A surface that mixes exposed hydrophobic side chains with charged ones poses a chemical problem: a binder has to cover the oily patches without stripping water from charges it cannot pair. The target here, a DUF218 domain-containing protein from Alphaproteobacteria, presented such a surface, mostly helical, to two helices of an 81-residue minibinder.

Target sequence: MQHFVLTLPQATTGAIQYTDGIVVVTGGQQRLDDGLELLTAGKAERMLISGVGEGVNRAVLVQELGLDDREAGALFCCVELDFTADNTRGNAAATKQWAGEHGMRSVRLVTASYHMPRALVVFAREMPDLDIYQWAVMPEDLQIQNWWFDRAMFRLLSREYVKYLAETISI

Starting binder sequence: MTRPERAIAKAIPFFASVFKFAAEFNKAPGQTPAEWYAENYPFMREVFFDALDIVEDRFGVTISEEERQRYFNQVLERLKQ

A model of the two together, with the target as the first chain:
Amino acid sequence: MQHFVLTLPQATTGAIQYTDGIVVVTGGQQRLDDGLELLTAGKAERMLISGVGEGVNRAVLVQELGLDDREAGALFCCVELDFTADNTRGNAAATKQWAGEHGMRSVRLVTASYHMPRALVVFAREMPDLDIYQWAVMPEDLQIQNWWFDRAMFRLLSREYVKYLAETISI
Amino acid sequence: MTRPERAIAKAIPFFASVFKFAAEFNKAPGQTPAEWYAENYPFMREVFFDALDIVEDRFGVTISEEERQRYFNQVLERLKQ
Repeated sequence: MQHFVLTLPQATTGAIQYTDGIVVVTGGQQRLDDGLELLTAGKAERMLISGVGEGVNRAVLVQELGLDDREAGALFCCVELDFTADNTRGNAAATKQWAGEHGMRSVRLVTASYHMPRALVVFAREMPDLDIYQWAVMPEDLQIQNWWFDRAMFRLLSREYVKYLAETISI
Repeated sequence: MTRPERAIAKAIPFFASVFKFAAEFNKAPGQTPAEWYAENYPFMREVFFDALDIVEDRFGVTISEEERQRYFNQVLERLKQ
């Protein structure tokens, strides 16, 4: 129990190294904001947003996220949208195809801290030769270290752990 | 064992540990862990049954209500230890 929770990444761990690409696994606005900030800071040349919902396009993202001119420019020049993924395995498949098309050797994976363990297992299995760097996003209104006091957080972490177990038991 | 059975076998001790931990941090002064478990039985059952739903979806199997209760009883037995 403590081992799984203690091994969850804290927000903003490690030095910010350049990677060939950034992959945002969608599921919240904070992940997109962090990805765009990394991209506009020159931490990668390209970004993939995987698991984009119906009706979303770059213009919608500019409006909904309130992007300034620099962020919008990066979105139009350098960001690809994947509409096909609807789960973590789909995110990995889209990333594999995208990274291969651009000859990438490294990516920075942006997702929620509670999802990172499962995402890394799936991504590493699908792309064993790609260097994957973590960028864990911690939602401001959620505190993982106090999850035993919060029934919603308790449910979230329990569900992620069981999904993680299910991935590690694969043949 | 089958893959879903192996997943459940690993989940049982995990949930026993998490429920023990939750009881220790949330029980009232003077409340025993056993009293906390009894008071929170519906919550623990619901959380564990959510996990069984995930196993069903992942492996394409059906776990009957009778089987679900039998698995949850194994969690409850570990709480006594």

All structures and binding effects described here were computed, and none was tested by experiment. Each trial was compared with the parent sequence, meaning the best design up to that point.

In trial 1, with F to Y at position 21, predicted binding came out about equal to that of the parent sequence. On the binder's first helix, F21 had touched target M1, Q2 and W148, whereas tyrosine kept only Q2. The added hydroxyl brought no evident benefit, and phenylalanine stayed.

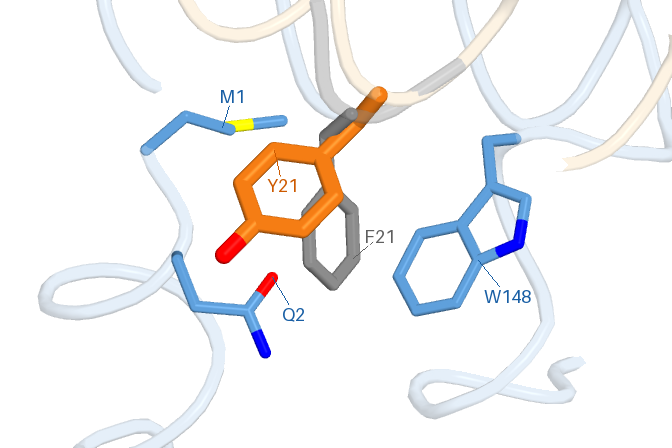
F to Y at position 21, with the old side chain in gray, the new one in orange, and target M1, Q2 and W148 in blue. Each close-up shows one of several predicted models, with close polar atoms joined by dashes; the discussion ignores those that don't recur across predictions.

Trial 2 changed I to Y at position 54, and the modeled interaction suffered. On the second helix, I54 had nestled against target R159, V162 and K163. The variant could not be placed reliably, so a poor fit for the larger ring was only an inference. Isoleucine was retained.

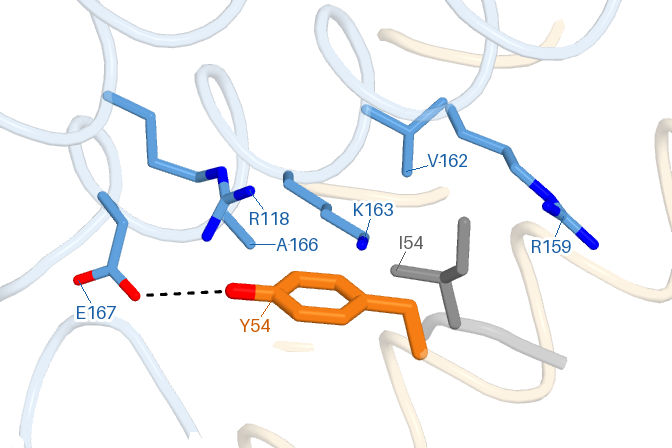
I to Y at position 54, with target R118, R159, V162, K163, A166 and E167.

In trial 3, after F to Y at position 25, predicted engagement with the target remained steady. This first-helix phenylalanine had rested on target W148 and F149. Tyrosine reached only W148, suggesting that the ring's contact with F149 contributed little. The parent sequence was unchanged.

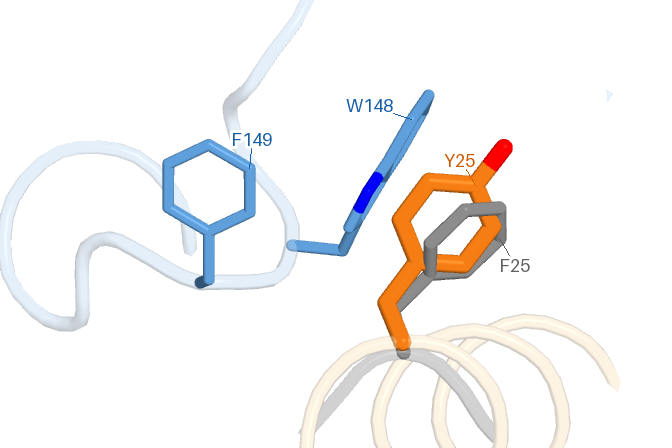
F to Y at position 25, beside target W148 and F149.

Trial 4 made F to K at position 25, and predicted affinity increased greatly. Lysine also kept only target W148, but now binder N26 settled against W148 and F149. A flexible lysine can lay its carbon chain along a ring while its charge stays in water, and it may have left its neighbor more room. K25 was carried forward.

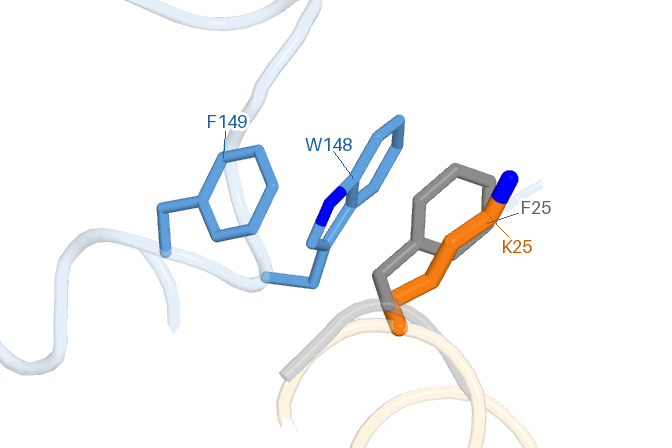
F to K at position 25, beside target W148 and F149.

Once V to F at position 47 was made in trial 5, the binder was predicted to grip more loosely than the parent sequence. Valine, on the second helix, had touched target F154, and phenylalanine added R151 and R155. Elsewhere, binder F21 gained target Q2, but binder N26 and E46 lost their packing against target W148 and R155, respectively. The extra bulk may have unsettled the surrounding interface, and valine stayed.

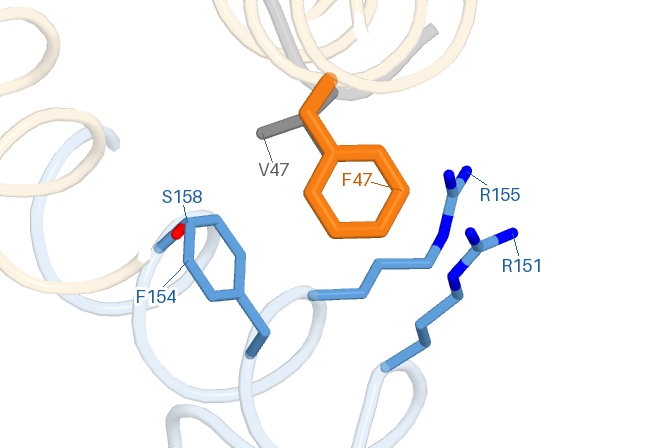
V to F at position 47, with target R151, F154, R155 and S158.

In trial 6, with K to I at position 10 and R to H at position 58, the binder was expected to bind more tightly. On the first helix, I10 kept lysine's contact with target L165 but not I169. On the second, R58 had formed a salt bridge with target E167 while lying near the like charges of R89 and R125. Histidine lay against target A166 and E167 and hydrogen-bonded to S170 and the A166 backbone. Reduced repulsion and a more hydrophobic partner for L165 were both plausible causes, but neither substitution was tested alone. Both were carried forward.

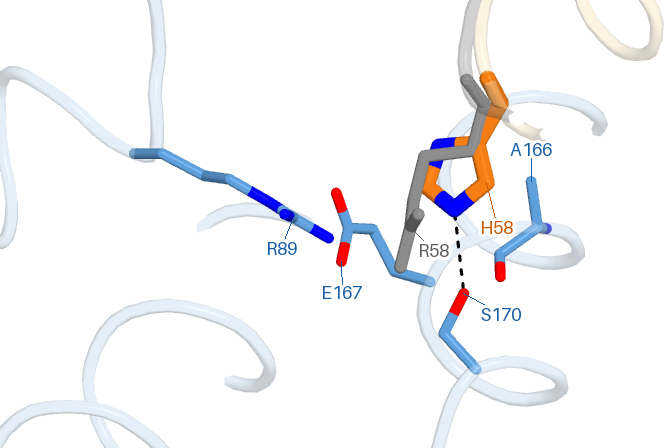
R to H at position 58, with target R89, A166, E167 and S170.

In trial 7, with F to S at position 43, computed binding came out far weaker. F43, on the second helix, had leaned on target R151 and F154. The variant gave no trustworthy bound structure, though serine was presumably too small and polar to replace the ring. It was discarded.

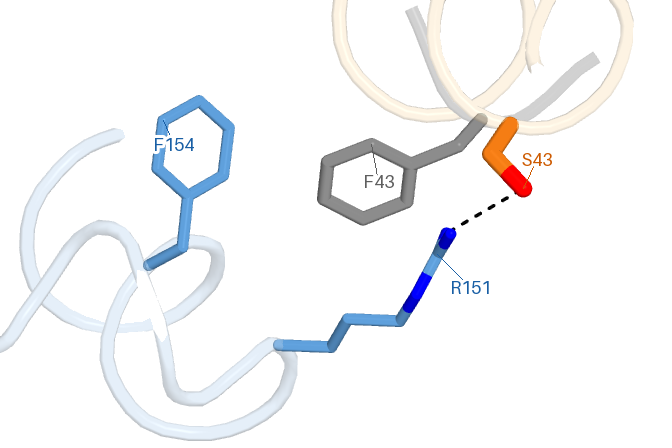
F to S at position 43, with target R151 and F154.

Trial 8 tried F to D at position 43, and the predicted interaction suffered. Aspartate formed a salt bridge with target R151, but the ring's packing disappeared, as did the hydrogen bond from binder N40 to R151. The charge pair apparently did not repay those losses, and F43 remained.

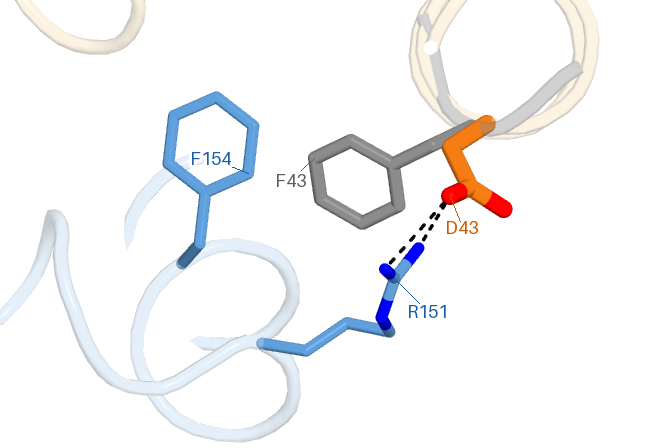
F to D at position 43, with target R151 and F154.

Trial 9 combined I to W at position 54 with F to I at position 59, and modeled engagement faded sharply. In the parent sequence, these second-helix residues had covered target R159, V162 and K163, and target A166 and I169, respectively. No dependable placement emerged. Crowding at position 54 would fit trial 2, but the blame could not be divided, and neither substitution was kept.

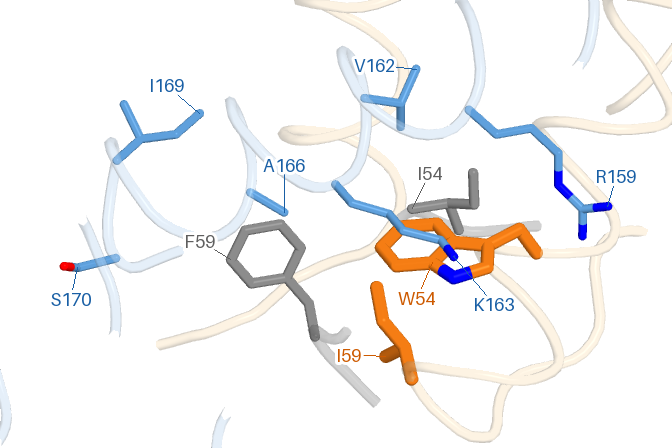
I to W at position 54 and F to I at position 59, with target R159, V162, K163, A166, I169 and S170.

In trial 10, after R to V at position 3, predicted affinity was maintained. Either residue, near the start of the first helix, touched target I169. Binder A7 gained a contact with I169 as binder F59 lost one, perhaps an even exchange. Arginine stayed.

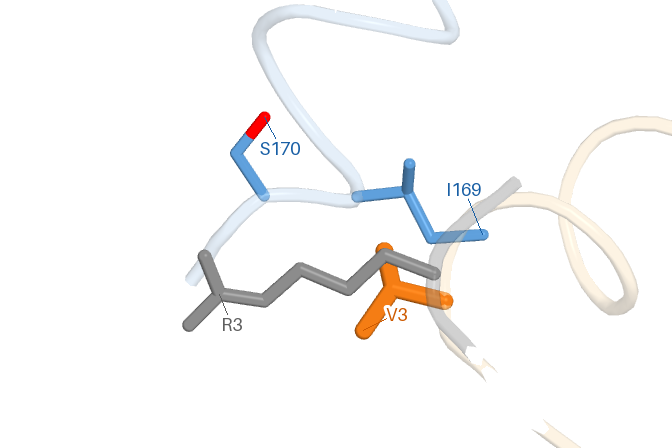
R to V at position 3, near target I169 and S170.

Once F to E at position 14 was made in trial 11, the binder was predicted to grip more tightly. The first-helix phenylalanine had lain against target M1 and Y161. Glutamate preserved the Y161 contact and hydrogen-bonded to the M1 backbone, while binder S17 gained a hydrogen bond to target Q2. The beginning of the target chain thus seemed to suit a polar partner. E14 joined the parent sequence.

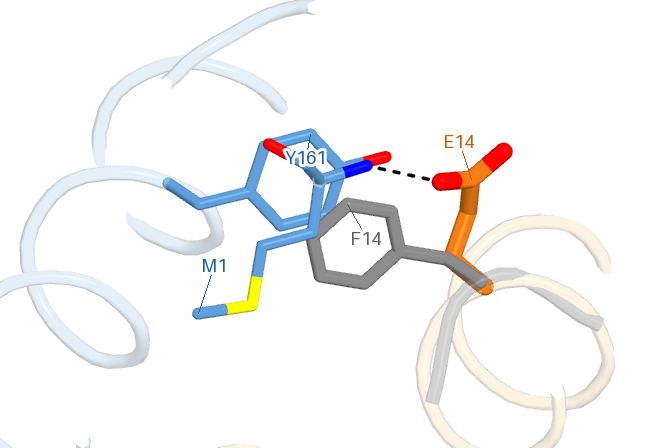
F to E at position 14, with target M1 and Y161.

In trial 12, with E to F at position 14 and F to W at position 21, the binder was expected to bind much less tightly. F14 again rested on target M1 and Y161, and the hydrogen bonds to M1 and Q2 vanished. W21 touched target Q2, W147 and W148, just as F21 did in the parent sequence. Undoing trial 11 probably explained some of the loss, but the contacts revealed no separate cost for tryptophan. Both substitutions were dropped.

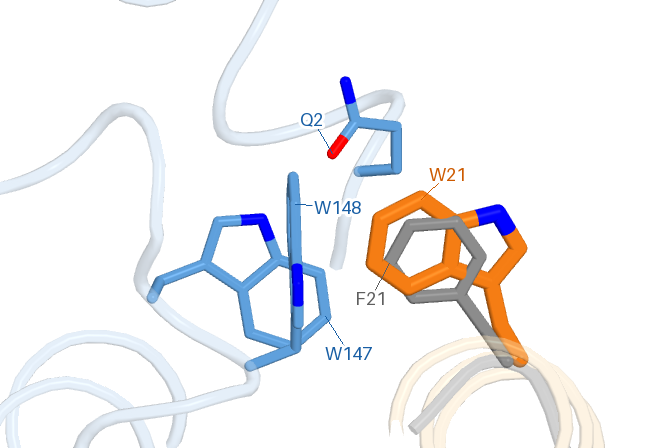
F to W at position 21, with target Q2, W147 and W148.

In trial 13, with A to W at position 7 and F to D at position 43, predicted binding came out far weaker. On the first helix, A7 had only grazed target L165 and I169, while F43 had covered target R151 and F154. The new contacts were too uncertain to interpret. Aspartate alone had cost less in trial 8, hinting that tryptophan added harm, although the parent sequence had since changed. Neither was kept.

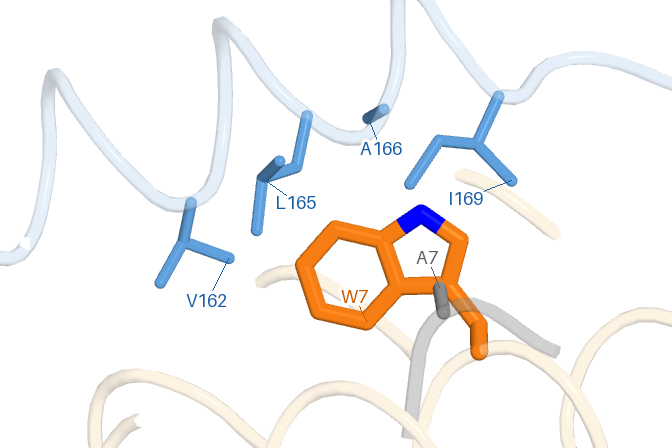
A to W at position 7, with target V162, L165, A166 and I169.

Trial 14 changed F to H at position 15, and the modeled interaction was essentially unaffected. This first-helix side chain traded target S158 and V162 for M1, and a backbone hydrogen bond appeared between binder S17 and target Q2. Gains and losses may have balanced, and F15 stayed.

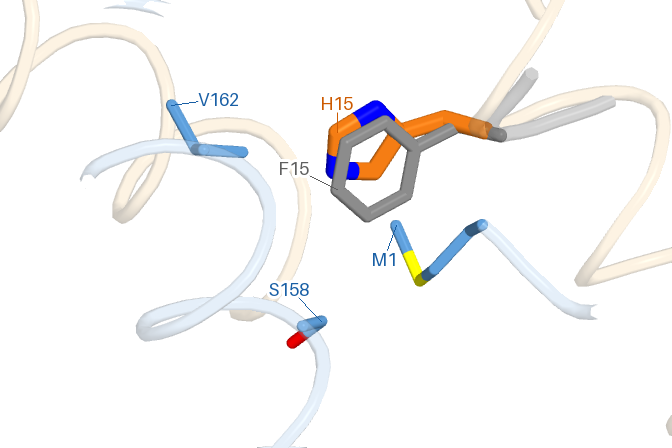
F to H at position 15, with target M1, S158 and V162.

In trial 15, after A to V at position 7, predicted engagement held steady. Valine sat more fully against target L165 and I169 than alanine had, but closer contact brought no clear advantage. Alanine was retained.

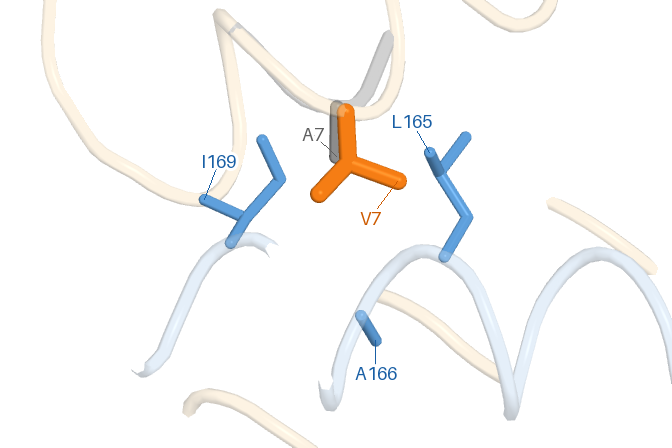
A to V at position 7, with target L165, A166 and I169.

The best design overall was the one from trial 11, predicted to bind far better than the start. It carried K to I at position 10, F to E at position 14, F to K at position 25 and R to H at position 58.

Final binder sequence: MTRPERAIAIAIPEFASVFKFAAEKNKAPGQTPAEWYAENYPFMREVFFDALDIVEDHFGVTISEEERQRYFNQVLERLKQ

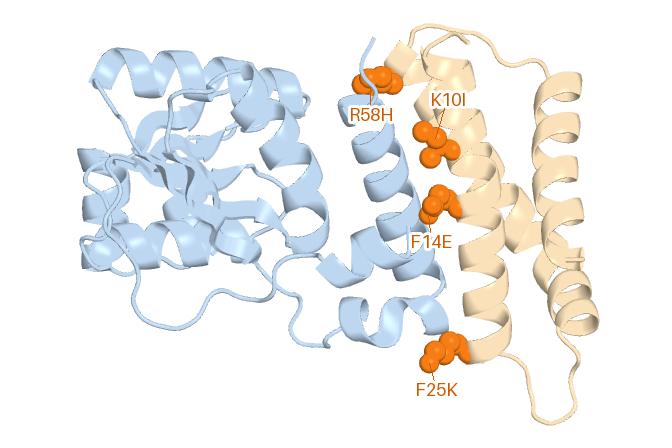
The whole final complex, with the target in pale blue, the binder in pale orange, and side chains that differ from the start as orange spheres.

For this target, the predictions favored a closely fitted hydrophobic center on the binder: phenylalanine at 43 against target R151 and F154, a compact valine at 47, and isoleucine at 54 beside target V162. Binder V18 and F19 also met target F154, and binder E46 and D50 paired with target R155 and R159, though none of these was varied.

Around that center, the predictions favored a flexible lysine at 25 beside target W148, a hydrogen-bonding glutamate at 14 near target M1 and, as a pair, isoleucine at 10 with histidine at 58. Binder positions 3, 7, 15 and 21 tolerated the single substitutions tried without gaining from them. The models argued against putting bulky aromatic rings at 47 or 54, and against exchanging the ring at 43 for a small polar side chain, even one that offered a salt bridge.